# Minibinder design against a gammaproteobacterial DUF469 domain-containing protein

Target sequence: MKDNAKRNRRIRKKLRVDEFKELGFEVSWHFPQGTDDAKIDSVIDGLINDVIEVNGLGFAGGGDLEWEGIVCTQKIGQCTDEQRSAVKAYLEGHSLENVEVTELFDLWWG

Starting binder sequence (76 residues): MKKRKFYLILDGIKAVIEDQKEMEILKKNVDSDEIIRDFVVILYEANGVSEEDIDEKDLEKLSFLMKRVIKKLKNQ

This is the structural model for those sequences.
């Protein structure tokens, strides 16, 4: 049991399944036409510094006025609905257009 | 024409791609796992992490994230 359990746990962790499943979510939004670079940078810096990093989350995303991104955890883990809501609330609080935040999904296996 | 940026934030890595030539290379090569992986290694090295110290699963994760976002940006 102990040897079998260790082998199975190590394999589950390597494959990112069961208790090692990783959940993230996608985000997208538009800055209004005419938004300057300083405002864009301020909103993005706040997202990263005040929401993403504070919540132990990771982020991959980009754009100019139209943005796409994926939020995940910094380490093996699952984003929660509370974290999803925190990101959504931040974006909705900044006069952005077309804010979309998906349901949680399995980063590795869909 | 606005300058497109790409952020990659993971524990111990904080990278921003702002060079438009680099962004064009990424968009042109988004379907190449090798080129995307090499780009992520370059970002790790820019953050002071040598290639030999990179956890392979972290490298796969960042490569997947970059590829997925760059595809979306390319299709805008």
């Amino acid at each position: 049991m102990k040897d079998n359990a260790k082998r199975n746990r190590r394999i589950r962790k390597k494959l990112r399944v069961d208790e090692f499943k990783e959940l993230g979510f996608e985000v997208s939004w538009h800055f209004p036409q005419g938004t300057d670079d300083a405002k864009i940078d301020s909103v993005i810096d706040g997202l990263i510094n005040d929401v993403i990093e504070v919540n132990g989350l990771g982020f991959a995303g980009g754009g100019d006025l139209e943005w796409e991104g994926i939020v995940c955890t910094q380490k093996i883990g699952q984003c929660t609905d509370e974290q999803r809501s925190a990101v959504k609330a931040y974006l909705e609080g900044h006069s952005l257009e077309n804010v979309e935040v998906t349901e949680l999904f399995d980063l590795w296996w869909g | 024409m606005k300058k497109r940026k790409f952020y990659l934030i993971l524990d111990g890595i904080k990278a921003v791609i702002e060079d438009q030539k680099e962004m064009e290379i990424l968009k042109k090569n988004v379907d190449s796992d090798e080129i995307i992986r090499d780009f992520v290694v370059i970002l790790y090295e820019a953050n002071g992490v040598s290639e030999e110290d990179i956890d392979e699963k972290d490298l796969e994760k960042l490569s997947f994230l970059m590829k997925r976002v760059i595809k979306k940006l390319k299709n805008q």

The site centred on a target strand running from L57 to G63. In the starting model, the binder's first strand paired with it through backbone hydrogen bonds, from binder K5, Y7 and I9 to target G63, G61 and F59. On one side lay a target helix presenting I44 and I48 among the acidic D41, D45 and E53. On the other, the binder's third helix covered target I70 and C72 and reached a loop carrying L107 and W108.

All structures and binding outcomes here came from computation, and none from experiment. Each variant was built on the incumbent, the best design up to that point, and compared with it.

1. I9N+D11N+K57G changed three binder contacts. I9 had rested on target I48, D11 had hydrogen-bonded through its backbone to target Q74, and K57 had reached target K14, R16 and W108. When these substitutions were introduced, predicted binding improved, and the variant became the incumbent. N9 kept the I48 contact and the strand pairing while adding a hydrogen bond to target E53, and N11 added one to the Q74 backbone. G57 made a backbone hydrogen bond to R16, which also formed a salt bridge with binder E60. The added polar bonds may have helped, but no substitution was tested alone.

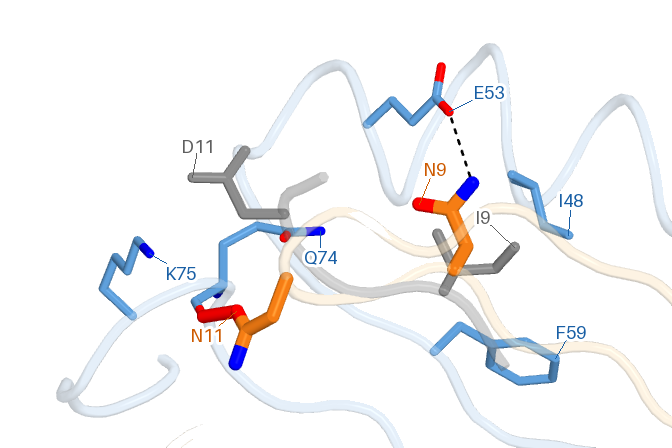
I9N+D11N near target I48, E53, F59 and Q74, with old side chains in gray, new ones in orange and target residues in blue. The close-ups each come from a single predicted structure, whose polar contacts are dashed; the text counts only contacts that most of the models share.

2. N11G+I13P replaced binder N11, which was hydrogen-bonded to target Q74, and I13, which had no consistent target contact. With this pair, the modelled complex was about as tight as before, and the incumbent stayed. G11 only grazed Q74, and P13 remained off the interface. The Q74 bonds at this position therefore seemed dispensable.

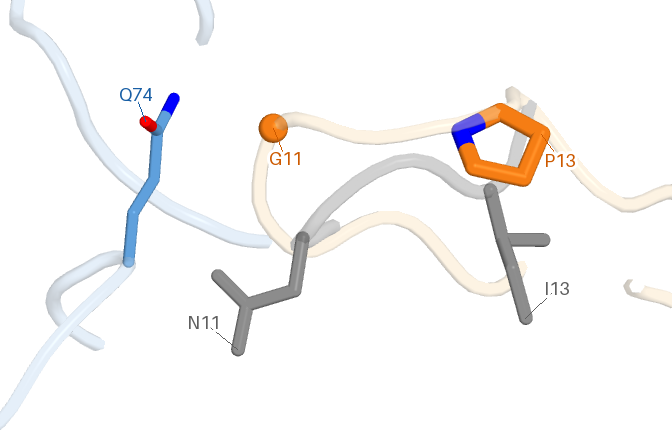
N11G+I13P near target Q74, with the old binder laid onto the new pose.

3. F64A+L65K+R68N altered the binder's third helix. F64 had covered target L107 and W108, L65 had touched I70, and R68 had met E26, I70 and F105. On introducing them, what we saw was far looser predicted binding, and the variant was dropped. A64 hardly reached W108, N68 kept only I70, and K65 left I70 for C72 and a salt bridge with target E22. Stripping nonpolar cover from this patch while placing a charge in it probably cost more than the bridge returned.

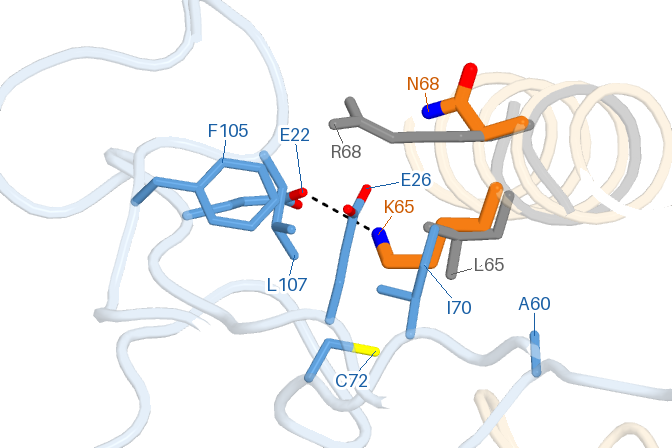
L65K+R68N among target E22, E26, I70, C72, F105 and L107.

4. R4F+F64L replaced binder R4, which lay against target D64, and binder F64, which lay on target L107 and W108. Taken as a pair, they appeared to favor binding in the model, and both were carried forward. F4 spread over target G63 and D64, binder L64 kept W108, and binder R68 gained a hydrogen bond to the L107 backbone. A flat ring may suit the exposed backbone at a glycine, although the two effects could not be separated.

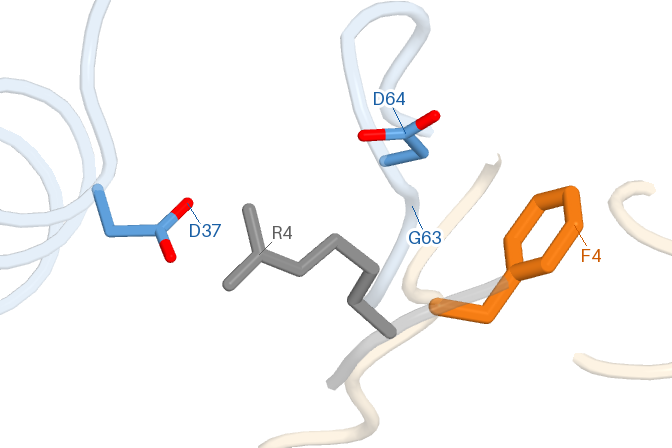
R4F near target D37, G63 and D64.

5. K5R+N9P fell on the binder's first strand. K5 had formed a salt bridge with target D41, and N9 had bonded to target E53 and the F59 backbone. When they were introduced into the incumbent, predicted binding declined, so neither was kept. R5 retained D41 and added target D37, I40 and W67, but P9 lost both hydrogen bonds. Proline has no backbone NH to offer a neighbouring strand, which made it the likelier cause.

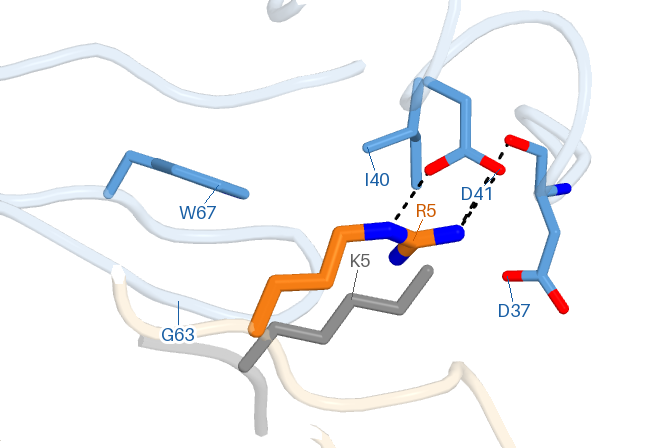
K5R with target D37, I40, D41, G63 and W67.

6. F39L+L73I changed binder F39, which lay away from the interface, and L73, which touched target G62, G63 and E68. The resulting complex was predicted to be weaker and was set aside. I73 no longer reached G63, and binder K14 lost its hydrogen bond to target N49. Isoleucine branches near the backbone and may have fitted this flat surface less well, though L39 could also have disturbed the binder's own fold.

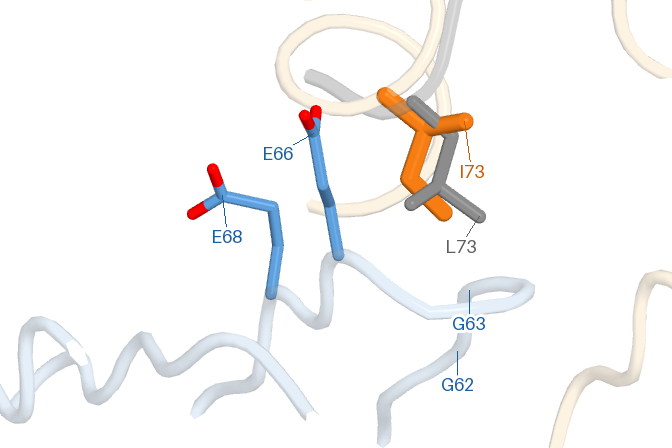
L73I beside target G62, G63, E66 and E68.

7. L8K+N9I+L73I replaced binder L8, which touched target A60, N9, which met I48, E53 and F59, and L73, which lay over G62, G63 and E68. What the model showed was looser binding, and the incumbent remained. K8 formed a salt bridge with target E53, while I9 moved to G58 and C72 and lost the F59 pairing. Isoleucine had paired normally in the starting design, so K8 may have pulled the strand out of place. I73 again missed G63.

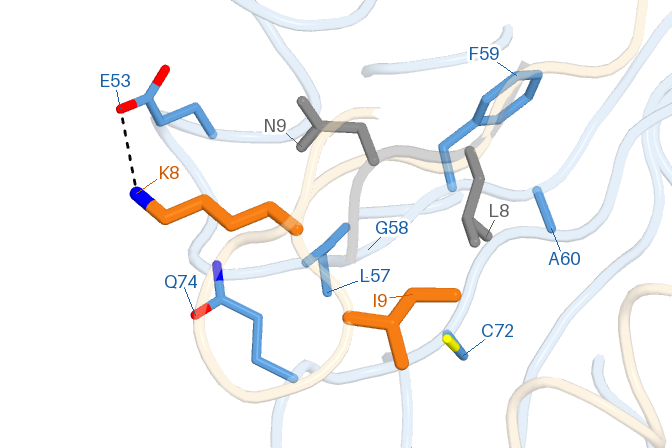
L8K+N9I near target E53, G58, F59, A60 and C72, with the old binder laid onto the new pose.

8. K27M+L62I changed residues in the binder's first and third helices, neither of which had a lasting target contact. Together they appeared to favor predicted binding, and this variant became the incumbent. Both new residues also stayed off the target. Binder K3 gained a backbone hydrogen bond to target D64, while binder F4 lost its contact there. The contacts did not explain the gain, which may have arisen within the binder.

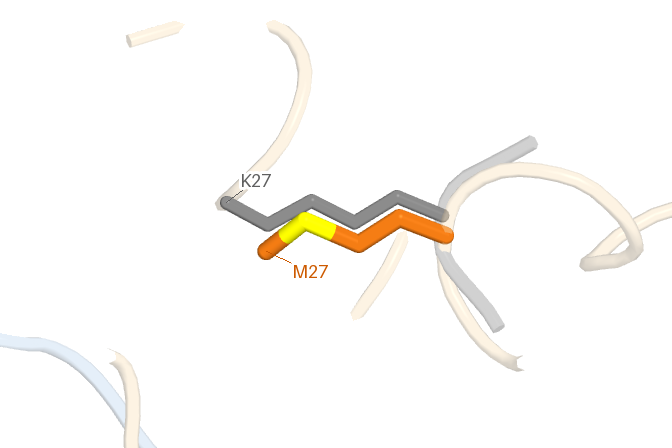
K27M, with no target residue close enough to be drawn.

9. Y7W+G57D replaced binder Y7, which sat among target I44, I48, F59 and W67, and G57, whose backbone bonded to target R16. When they were introduced, predicted binding held steady, and they were not adopted. W7 kept the G61 pairing and traded F59 for target D41 and D45. D57 only brushed target K13 and R16, despite its complementary charge. The pocket around position 7 apparently had room for a larger ring.

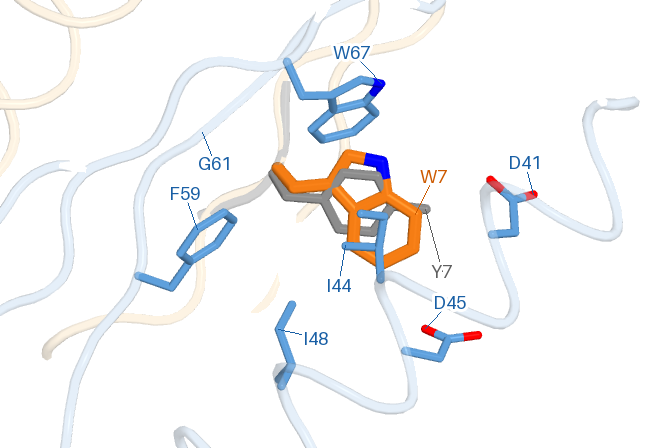
Y7W among target D41, I44, D45, I48, F59 and W67.

10. F6Y+K72Q changed binder F6, which lay over target A60 and G61, and K72, which formed a salt bridge with target E26. The modelled complex was essentially no different in strength, and the incumbent stood. Y6 made only faint contact, while Q72 hydrogen-bonded to E26 and still touched E68. A neutral donor seemed an adequate stand-in for the charge.

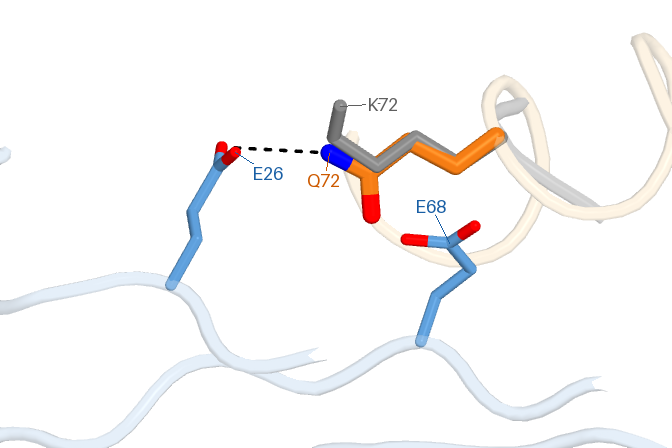
K72Q with target E26 and E68.

11. F4N+Y7R+R68K replaced binder F4, on target G63, Y7, in the I44 and I48 pocket, and R68, on I70 and the L107 backbone. What we saw was steady predicted binding, so nothing was carried forward. N4 kept G63 and bonded to the target D64 backbone, while K68 kept only I70. R7 preserved the strand pairing, lay along I44 and W67, and formed a salt bridge with target D45. That bridge may have compensated for the missing ring.

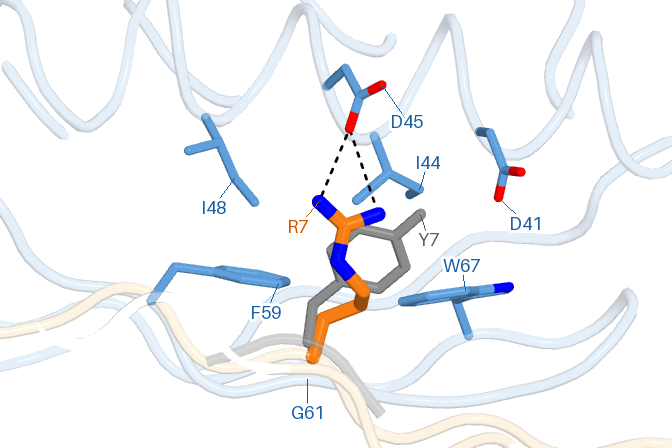
Y7R among target D41, I44, D45, I48 and W67.

12. N9T+S50K changed binder N9, which was hydrogen-bonded to target E53, and S50, a loop residue clear of the target. The pair appeared binding-neutral in the model and was not kept. T9 touched I48 and E53 without the side-chain hydrogen bond but retained the F59 pairing, and K50 stayed off the interface. Set beside variants 5 and 7, this suggested that the backbone bond mattered more than the bond to E53.

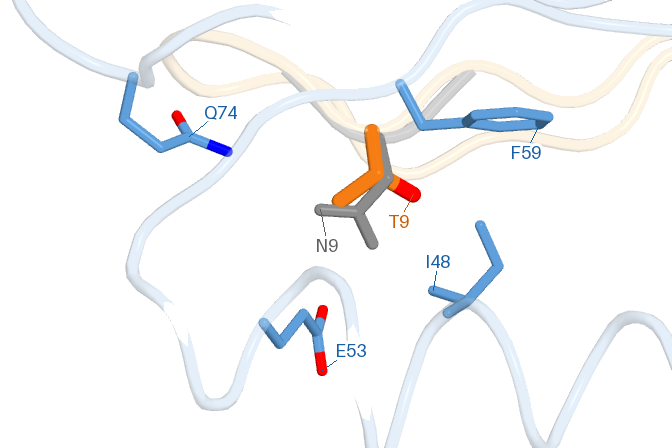
N9T near target I48, E53, F59 and Q74.

13. L64N+R68G removed binder L64 from target W108 and binder R68 from target I70 and L107. When they were introduced, computed binding held roughly level, and the incumbent stayed. N64 scarcely met W108, G68 had no regular contact, and binder E60 lost its salt bridge with target R16. Since these losses were tolerated, L65K became the leading suspect in variant 3.

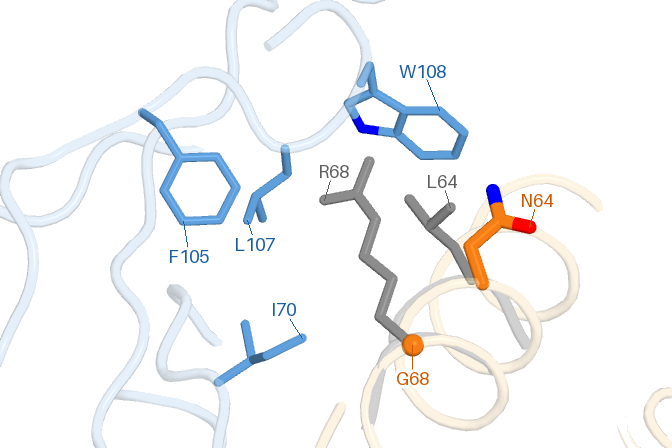
L64N+R68G near target I70, F105, L107 and W108.

14. G57Q+V69I replaced binder G57, beside target R16, and V69, which sat on target A60, G61 and I70. The complex was predicted to be about equally tight, and the substitutions were not retained. Q57 leaned on R16 without the backbone bond, and I69 exchanged A60 for target E68 and G69. The extra methyl group seemed to be accommodated without benefit.

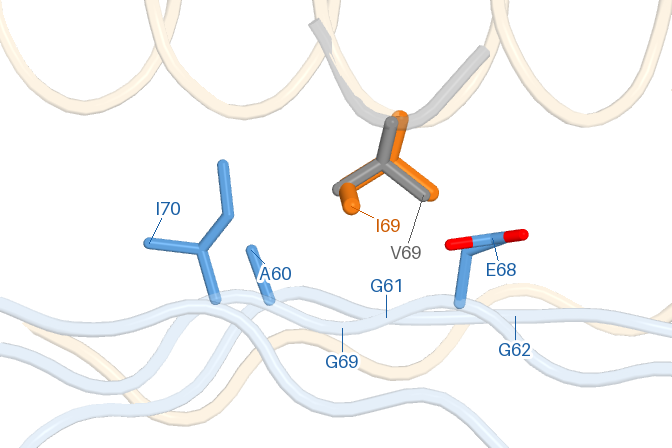
V69I over target A60, G61, E68, G69 and I70.

15. K5L+F6Q+Y7F rewrote three consecutive binder strand residues. K5 had bonded to target D41 and G63, F6 had covered A60 and G61, and Y7 had filled its pocket while pairing with G61. The model showed looser binding, and the variant was discarded. L5 touched only I44, F7 touched only I48, and Q6 hardly reached A60. The salt bridge and both backbone bonds were gone, which suggested that this end of the strand had peeled away.

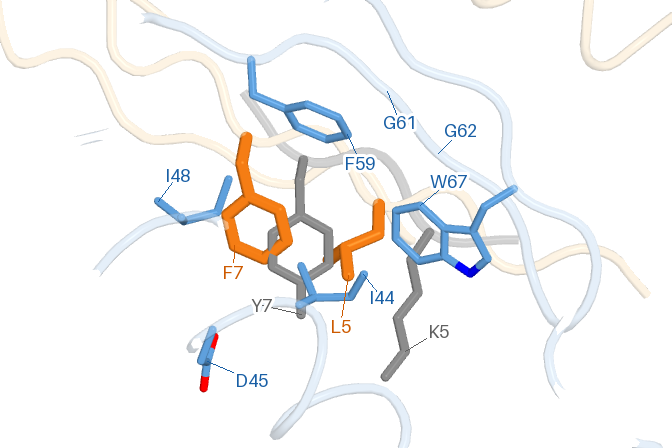
K5L+Y7F near target I44, I48, F59, G61 and W67.

16. K2Y+L64W+L65W put aromatic rings in place of binder K2, L64 and L65, which had touched target D64, W108 and I70, respectively. Taken together, they appeared to disfavor predicted binding strongly, and none was kept. Y2 moved to target T35, I40 and L65, while W64 lost W108. W65 spread across target I70, C72 and L107, and binder K61 lost C72. The tryptophans may have been too bulky for the helix to seat as before.

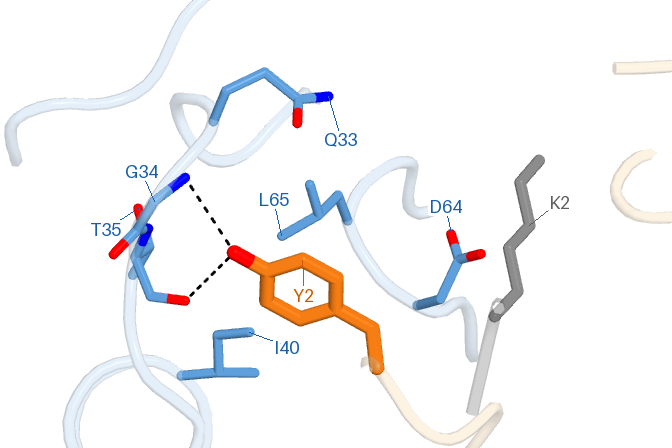
K2Y near target T35, I40, D64 and L65, with the old binder laid onto the new pose.

17. L8W+R68A+V69L changed binder L8, on target A60, R68, on I70 and L107, and V69, on A60, G61 and I70. When they were introduced, predicted binding declined, and the incumbent was retained. W8 still touched only A60, A68 left the interface, and L69 lost G61 while gaining target E68 and G69. Removing the side chain at 68 had been tolerated in variant 13, so crowding around A60 by W8 and L69 was the more plausible cause.

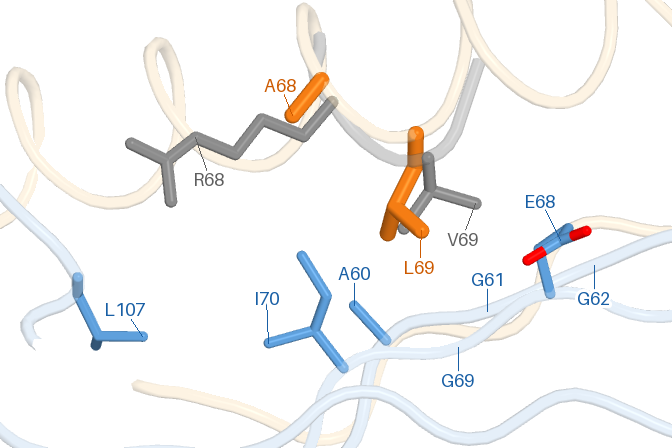
R68A+V69L near target A60, G61, E68, G69, I70 and L107.

The best design overall was variant 8, which carried R4F+I9N+D11N+K27M+K57G+L62I+F64L. It was predicted to bind far better than the starting design, with a confidently modelled interface.

Final binder sequence: MKKFKFYLNLNGIKAVIEDQKEMEILMKNVDSDEIIRDFVVILYEANGVSEEDIDEGDLEKISLLMKRVIKKLKNQ

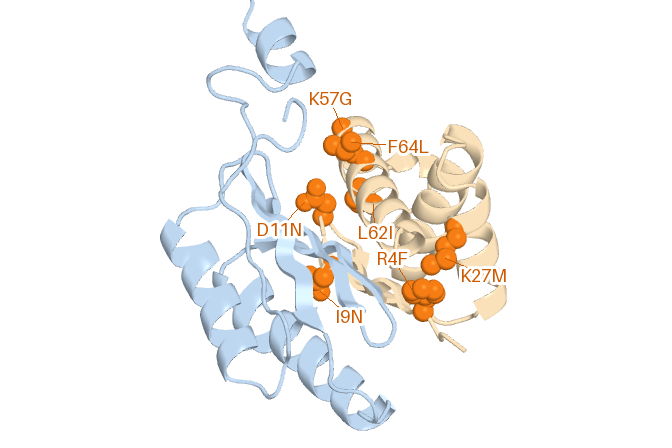
The whole final complex, with the target in pale blue, the binder in pale orange and the side chains that differ from the start as orange spheres.

The predictions favored, above all, an intact strand pairing from binder positions 5, 7 and 9 to target G63, G61 and F59. Position 5 suited a basic residue facing target D41. Position 7 accepted tyrosine, tryptophan or arginine, each long enough to reach target I44 and W67. Position 9 suited a small polar residue such as asparagine or threonine.

On the binder's third helix, the models favored moderately sized aliphatic residues: leucine at 65 against target I70, valine or isoleucine at 69, and leucine at 73 over target G62 and G63. Binder K61, bridging to target E22, was never varied. Positions 4, 11, 57, 64, 68 and 72 each tolerated losing or changing contacts.

The choices to avoid, all inferred from combined substitutions, were proline in the pairing strand, lysine or tryptophan at 8 or 65, and isoleucine at 73. New salt bridges did not rescue predicted binding when the strand pairing or the nonpolar cover over target I70 was disrupted.